Nanobody design against prefoldin subunit 6

The target was prefoldin subunit 6 from Planoprotostelium fungivorum: MQAIQALQVRLEAELKEFRSLQKQIGNYQNSRAQYLTQVNENDMVKKELELVEADGEIFKLIGPALIKQEKTEALSNVNKRLEFIKGELKKVDTTIGDLEKKSEDKKNKVMELQQQMQQLASKQQQ

The starting nanobody, numbered sequentially along its chain, was: QVQLQESGGGLVQAGGSLRLSCAASGSTISFKPVGWYRQAPGKQREFVAISLGSNTKYAGSVKGRFTISRDNAKNTVYLQMNSLEPEDTAVYYCNVDQVLAEYWGQGTQVTVSA

The two are predicted to dock like this:
Amino acid sequence: MQAIQALQVRLEAELKEFRSLQKQIGNYQNSRAQYLTQVNENDMVKKELELVEADGEIFKLIGPALIKQEKTEALSNVNKRLEFIKGELKKVDTTIGDLEKKSEDKKNKVMELQQQMQQLASKQQQ
Amino acid sequence: QVQLQESGGGLVQAGGSLRLSCAASGSTISFKPVGWYRQAPGKQREFVAISLGSNTKYAGSVKGRFTISRDNAKNTVYLQMNSLEPEDTAVYYCNVDQVLAEYWGQGTQVTVSA
Repeated sequence: MQAIQALQVRLEAELKEFRSLQKQIGNYQNSRAQYLTQVNENDMVKKELELVEADGEIFKLIGPALIKQEKTEALSNVNKRLEFIKGELKKVDTTIGDLEKKSEDKKNKVMELQQQMQQLASKQQQ
Repeated sequence: QVQLQESGGGLVQAGGSLRLSCAASGSTISFKPVGWYRQAPGKQREFVAISLGSNTKYAGSVKGRFTISRDNAKNTVYLQMNSLEPEDTAVYYCNVDQVLAEYWGQGTQVTVSA
């Protein structure tokens, strides 16, 4: 019947969008994990830098060369990098939350269409 | 180890546009901060723009005129420079700043004539 066929077309479209949202969520979750790793690495370096004594030396690889760094500058650079990465992490978390809400809405729409199709199929059997 | 190569520089008249490319090899830059810096003759190297994912930051002198973007599939970062002024004349470098290492390209010359 044309009514059931119309519902099936809509159901297939909604399922395609739901799968697309799930794929996007997965991609952002992977990005989130990568950014968390960088946050942890930077935080560990920051803690080690904080322990360097006044007579200790800090070096950073710049191209092929090891260049001595001042403790205060090194800490400032690590803190700036942490803030920038944490900023992106927050944006990723917001995007994941928005996509999860859209995904839940699509899931609910799929369930509604399936129920409508079942109801129409039952009436046709009568 | 990351190796960086800039391209896209050249001579352009004031008001014109250029797009710079920073191609990376040796490792992915997809999840690393990548920045653009520039150095005019007799001046210190100065910050221009930085990108990580959707997070971007610009120097005040270029905000609204320059746009940084990424193509992770090509492991490349771009700097679209519009409304160029003679003061934008400089060698432009891209940079990846990791926790214990910095990687720089060789630079590309941008010259803006009046």

All structures and binding effects described here were computed rather than measured and, however plausible, remain predictions.

Round 1. The nanobody received p.Lys57Ala in CDR2 and p.Ala101Gly in CDR3. Lys57 had grazed the target's Phe84, and Ala101 had rested against its Leu61. Predicted binding was greatly reduced, and the starting design remained the parent sequence. No reliable pose emerged. Glycine may have removed a small hydrophobic contact and loosened CDR3 beside the target's strand, but the two substitutions were not tested separately.

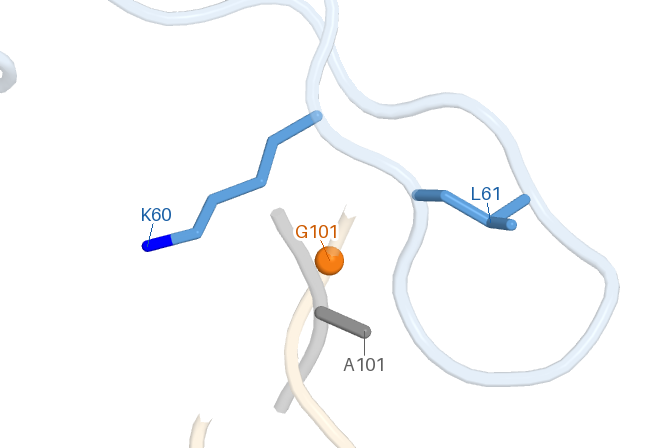
The p.Ala101Gly substitution near target Lys60 and Leu61, with the old side chain gray, the new one orange and target residues blue. Only one of the repeated predictions is pictured each time, with dashes for its possible hydrogen bonds; a bond that most other predictions lack is treated as absent in the text.

Round 2. Next came p.Phe31Asn in CDR1 with p.Ala101Ser. Phe31 had lain against the target's helical Ser31, Gln34 and Tyr35, its backbone hydrogen-bonded to Gln38; Ala101 had touched Leu61. The variant came out far behind in the prediction and was dropped. It could not be placed confidently, perhaps because both changes put polar groups where nonpolar surface had met the target.

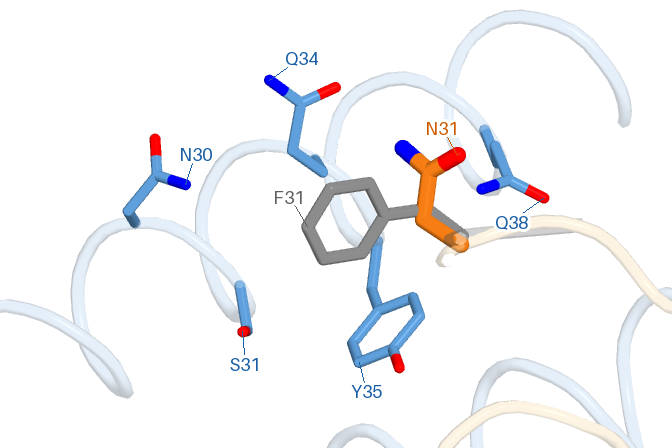
The p.Phe31Asn substitution, overlaid on the parent pose, near target Ser31, Gln34, Tyr35 and Gln38.

Round 3. A single substitution, p.Leu100Arg, was made in CDR3, where Leu100 had held the target's Leu61 through backbone hydrogen bonding alone. The variant was expected to be a stronger binder and became the parent sequence. Arg100 kept the backbone pairing, leaned against target Val45 and formed a salt bridge with Glu48. Elsewhere, the binder's Pro33 gained contact with Ile85 and Asp97 packed closer to Arg81, while Val99 lost Glu41. Arginine probably suited the site because its aliphatic stem could cover valine while its charged tip reached glutamate.

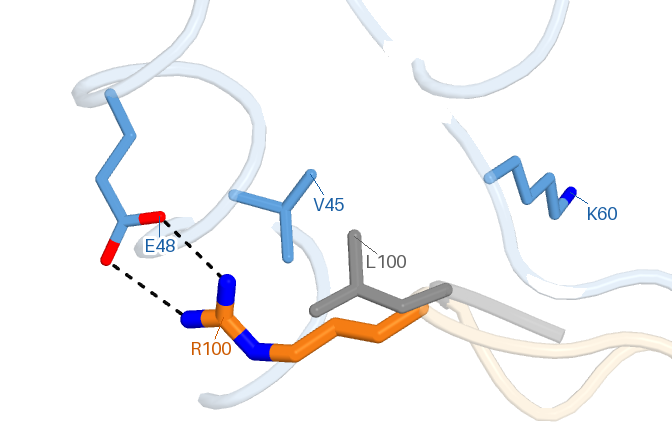
The p.Leu100Arg substitution with target Val45, Glu48 and Lys60.

Round 4. This round combined p.Phe31Tyr, p.Ser54Glu, p.Arg100His and p.Glu102Thr. On the target, Phe31 had contacted Ser31, Gln34 and Tyr35; Ser54 had hydrogen-bonded to Glu88 and Lys91; Arg100 had engaged Val45, Glu48 and Leu61; and Glu102 had lain along the segment from Lys60 to Gly63. The variant ranked far lower and was discarded. No trustworthy pose was found. Placing glutamate beside Glu88 and withdrawing arginine's charge from Glu48 were both plausible liabilities.

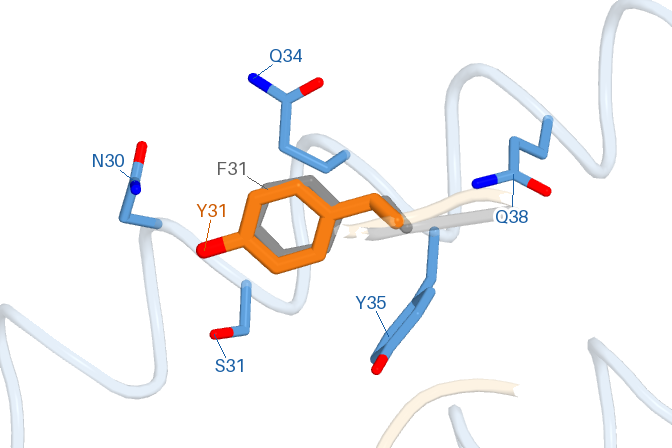
The p.Phe31Tyr substitution near target Ser31, Gln34, Tyr35 and Gln38.

Round 5. Here p.Phe31Asn was paired with p.Gly53Trp in CDR2. Phe31 had covered the target's Ser31, Gln34 and Tyr35, whereas Gly53 had only skimmed Tyr35 and Glu88. The pair was predicted to impair binding severely and was not kept. The pose was again uncertain. Losing the Phe31 ring may have mattered, as in round 2, and tryptophan may have crowded the CDR2 turn.

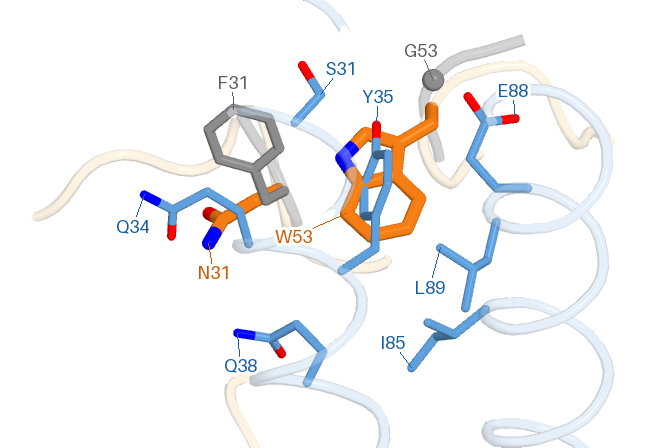
The p.Phe31Asn and p.Gly53Trp substitutions, overlaid on the parent pose, near target Gln34, Tyr35, Ile85 and Glu88.

Round 6. CDR2 received p.Ile50Met and p.Asn55Ser. Ile50 had touched the target's Phe84, and Asn55 had lain against Phe84 and Glu88, hydrogen-bonding to both. Predicted binding was improved, making this the new parent sequence. Met50 retained the Phe84 contact. Ser55 gave up the bond to the Phe84 backbone but added side-chain hydrogen bonds to Glu88 and Lys91. A hydroxyl can both donate and accept, which may have suited this oppositely charged pair, although neither substitution was isolated.

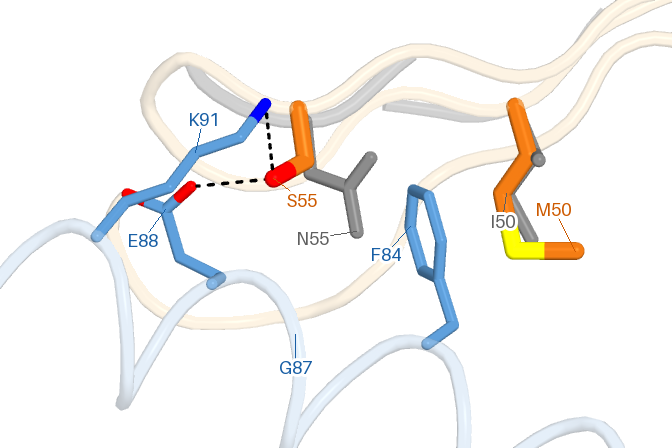
The p.Asn55Ser and p.Ile50Met substitutions with target Phe84, Glu88 and Lys91.

Round 7. The substitutions were p.Ser51Tyr, p.Gly53Tyr, p.Arg100His and p.Glu102Gln. Ser51 had brushed the target's Phe84, and Gly53 its Tyr35 and Glu88. Arg100 had formed salt bridges with Glu41 and Glu48, and Glu102 with Lys60. The result was expected to be a much weaker binder, so the parent sequence stood. No dependable pose was obtained. Weakened charge pairing in CDR3, added bulk in CDR2, or both could have been responsible.

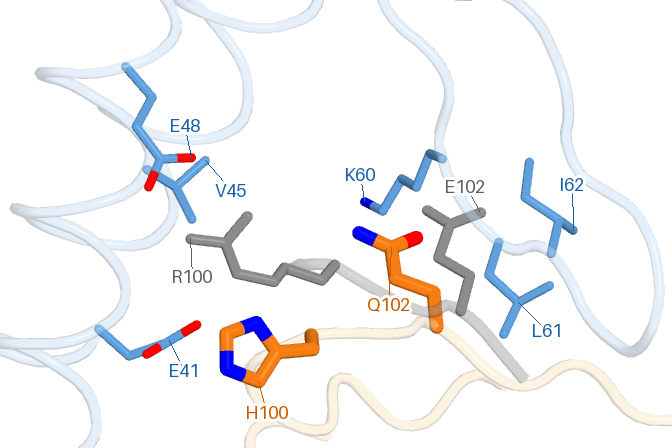
The p.Glu102Gln and p.Arg100His substitutions, overlaid on the parent pose, near target Glu41, Glu48 and Lys60.

Round 8. This variant carried p.Ser55Thr and p.Val99Leu. Ser55 had contacted the target's Phe84 and bonded to Glu88 and Lys91, while Val99 in CDR3 had nestled among Asn42, Val45 and Arg81. It came out behind in the prediction and was set aside. Thr55 reproduced serine's contacts, Leu99 traded Arg81 for Glu41, and the binder's Pro33 lost Ile85. Slightly larger side chains may have disturbed the fit, but these modest shifts did not clearly explain the decline.

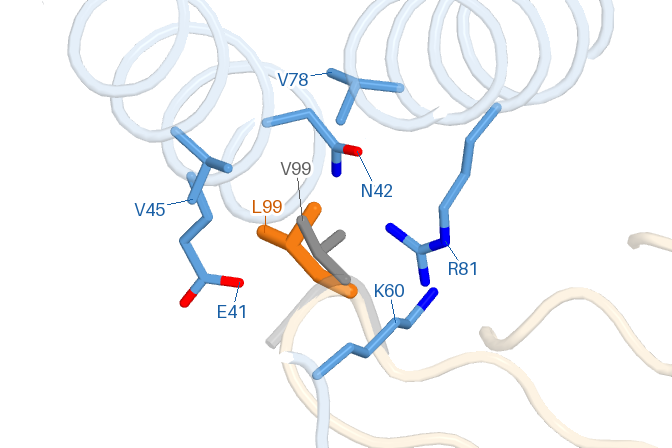
The p.Val99Leu substitution with target Glu41, Asn42, Val45 and Arg81.

Round 9. The round joined p.Ser55Ala with p.Arg100Leu. The Ser55 hydroxyl had bonded to the target's Glu88 and Lys91, and Arg100 had paired with Glu41 and Glu48. Predicted binding was sharply reduced, and the parent sequence was retained. The variant had no convincing pose. Since the starting design had docked with Leu100, losing polar anchors in both loops at once was a likelier explanation than leucine alone.

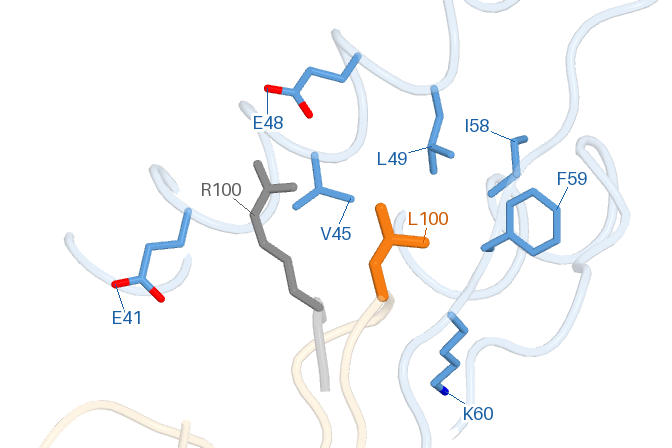
The p.Arg100Leu substitution near target Glu41, Val45 and Glu48.

Round 10. CDR1 received p.Thr28Ser, p.Ser30Glu and p.Pro33Phe, alongside the reversion p.Met50Ile in CDR2. Thr28 and Ser30 had made no lasting target contact; Pro33 had touched the target's Phe84 and Ile85, and Met50 its Phe84. This design ranked higher and became the parent sequence. Phe33 extended the contact to Arg81, and Ile50 still met Phe84. Ser28 stayed clear, Glu30 only grazed Tyr35, and the binder's Leu52 lost Glu88. Fuller coverage of the hydrophobic helix face by Phe33 was the most plausible gain, though it was never tested alone.

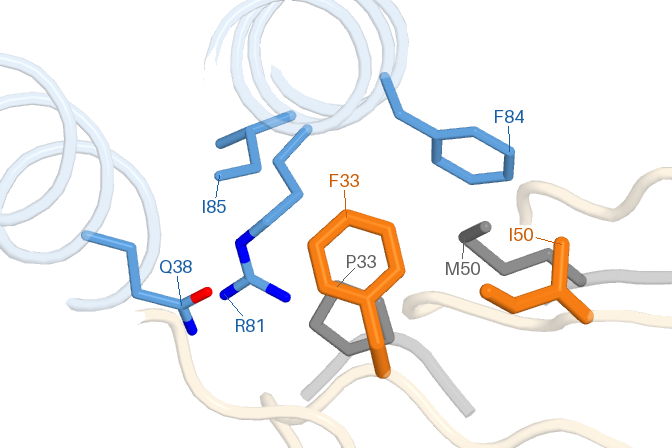
The p.Pro33Phe and p.Met50Ile substitutions with target Arg81, Phe84 and Ile85.

Round 11. The changes were p.Gly53Val, p.Ser54Asp, p.Val99Ala and p.Arg100Ser. Gly53 had sat lightly by the target's Tyr35 and Glu88, Ser54 had bonded to Glu88, Val99 had contacted Asn42, Val45 and Arg81, and Arg100 had reached Val45 and Glu48. Together they were predicted to impair binding greatly, and none was kept. CDR2 shifted toward the other helix: Val53 met target Ser31, Gln34 and Tyr35, and Asp54 bonded to Ser31 and Tyr35. The binder's Phe31 lost Ser31 and Tyr35, and Ile50 lost Phe84. Ala99 made only faint contact, and Ser100 kept just the backbone pairing with Leu61. Repulsion from Glu88 may have displaced CDR2 while the shorter side chains weakened CDR3's hold.

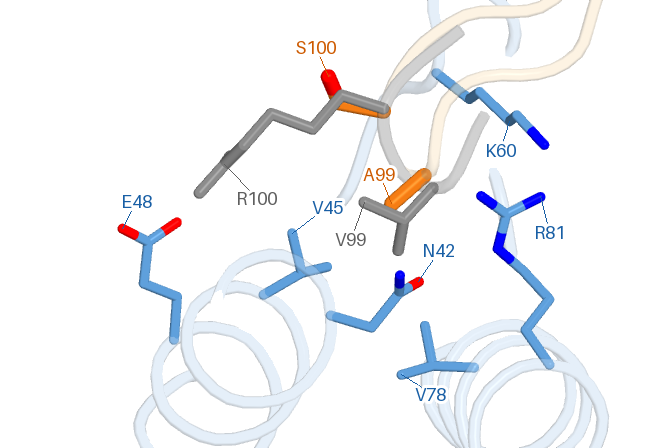
The p.Val99Ala and p.Arg100Ser substitutions with target Asn42, Val45, Glu48 and Arg81.

Round 12. Only p.Val99Phe was introduced, replacing the valine that lay among the target's Asn42, Val45 and Arg81. The variant was expected to be a weaker binder and was not carried forward. Phe99 touched Glu41 and Val45 but lost Asn42 and Arg81, and the neighboring Arg100 came off Val45. The ring was probably too large for the recess between the helices.

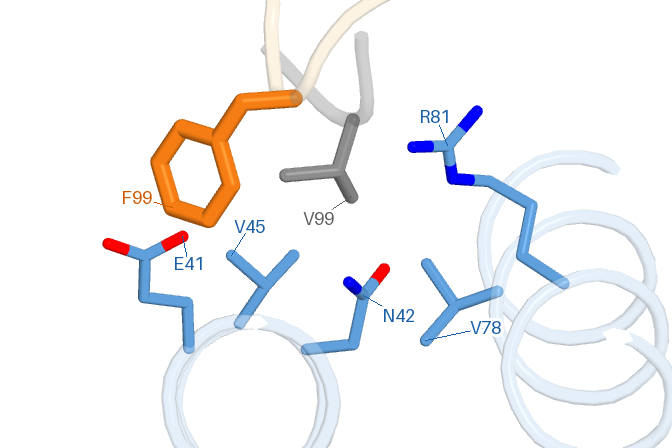
The p.Val99Phe substitution with target Glu41, Asn42, Val45 and Arg81.

Round 13. This round brought together p.Glu30His, p.Ser54Arg, p.Ala101Tyr and p.Glu102Tyr. Glu30 had skimmed the target's Tyr35, Ser54 had bonded to Glu88, Ala101 had touched Leu61, and Glu102 had contacted Ile62 and formed a salt bridge with Lys60. The variant came out far behind in the prediction and was dropped. His30 made no stable contact, and Arg54 kept only a backbone bond to Glu88 while reaching Lys91 and Thr95. Tyr101 still met Leu61, Tyr102 hydrogen-bonded to Lys60, and the binder's Trp104 picked up Ile62. However, the salt bridges from positions 97 and 102 to Lys60 vanished, as did Arg100's backbone pairing with Leu61 and Val99's contact with Val45. The tyrosines may have distorted CDR3's fit along the strand.

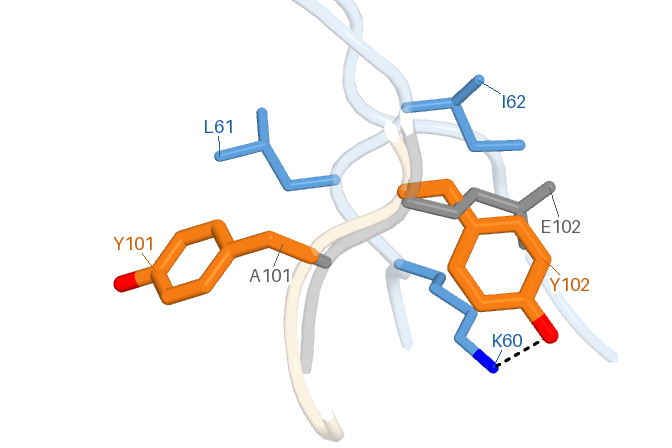
The p.Glu102Tyr and p.Ala101Tyr substitutions with target Lys60, Leu61 and Ile62.

Round 14. The substitution p.Val99Leu was tested by itself, at the residue contacting the target's Asn42, Val45 and Arg81. Predicted binding was essentially unchanged, and the parent sequence kept valine. Leu99 preserved those contacts and added Glu41, while the binder's Arg100 lost Val45, perhaps an even trade. This cast suspicion on Thr55 in round 8, although the parent sequence had since changed.

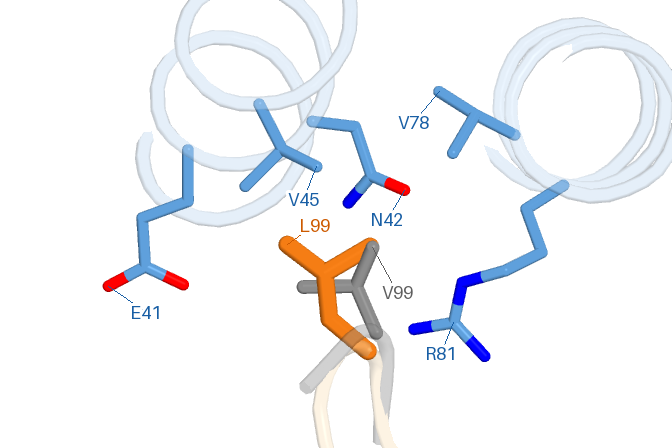
The p.Val99Leu substitution with target Glu41, Asn42, Val45 and Arg81.

Round 15. The reversion p.Phe33Pro was combined with p.Ser55Thr. Phe33 had spanned the target's Arg81, Phe84 and Ile85, and Ser55 had touched Phe84 and bonded to Glu88 and Lys91. The variant ranked lower and was not adopted. Pro33 lost Arg81, while Thr55 kept the hydrogen bonds and, like the binder's Leu52, gained packing against Glu88. The result fitted a preference for Phe33, for Ser55, or for both.

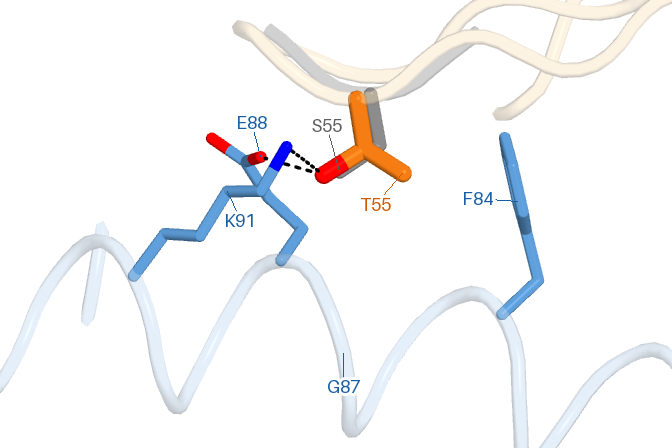
The p.Ser55Thr substitution with target Phe84, Glu88 and Lys91.

Round 16. The nanobody received p.Phe33Tyr and p.Leu52Tyr. Phe33 had covered the target's Arg81, Phe84 and Ile85, and Leu52 had lain against Tyr35, Phe84 and Ile85. Predicted binding was markedly reduced, leaving the parent sequence in place. Tyr33 bonded to the Arg81 backbone but lost Ile85, and Tyr52 added Glu88. Elsewhere in the binder, Ser54 gained a bond to Lys91, but Ile50 lost Phe84 and Val99 lost Asn42. Extra bulk and hydroxyl groups probably disrupted the snug hydrophobic patch.

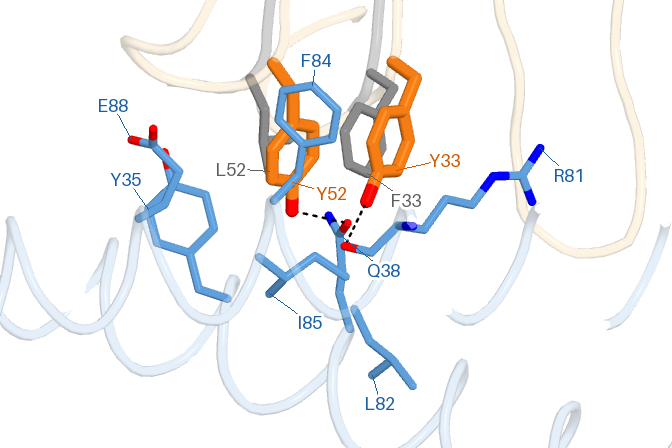
The p.Leu52Tyr and p.Phe33Tyr substitutions with target Tyr35, Arg81, Phe84, Ile85 and Glu88.

The best design was that of round 10, carrying p.Thr28Ser, p.Ser30Glu, p.Pro33Phe, p.Asn55Ser and p.Leu100Arg. It had a confidently modelled interface and was expected to be a much stronger binder than the starting nanobody.

Its sequence was: QVQLQESGGGLVQAGGSLRLSCAASGSSIEFKFVGWYRQAPGKQREFVAISLGSSTKYAGSVKGRFTISRDNAKNTVYLQMNSLEPEDTAVYYCNVDQVRAEYWGQGTQVTVSA

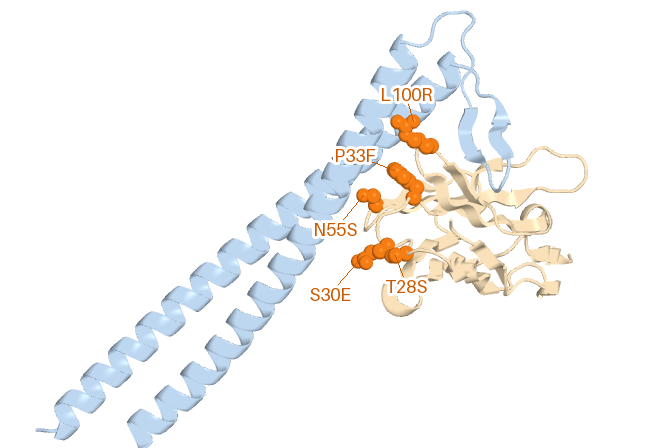
The final complex, with the target pale blue, the binder pale orange and side chains that differ from the start as orange spheres.

On the target's helices, the predictions favored nonpolar binder side chains: Phe31 against Gln34 and Tyr35, and Phe33, Ile50 and Leu52 around Phe84 and Ile85. Beside the target's Glu88 and Lys91, they favored the small hydroxyl side chains of Ser54 and Ser55, following Gly53.

In CDR3, they favored backbone pairing with the target's Leu61 and Gly63, a compact Ala101, and complementary charges: Asp97 for Lys60 and Arg81, Glu102 for Lys60, and Arg100 for Glu48. Position 99 accepted valine or leucine but fared worse with phenylalanine. Only the effects at positions 99 and 100 were isolated by single substitutions. On the weaker evidence of combined changes, the predictions argued against replacing Phe31, enlarging Gly53, putting a charge at 54 or threonine at 55, removing CDR3's charges, and introducing tyrosines into the hydrophobic patch or along the target's strand.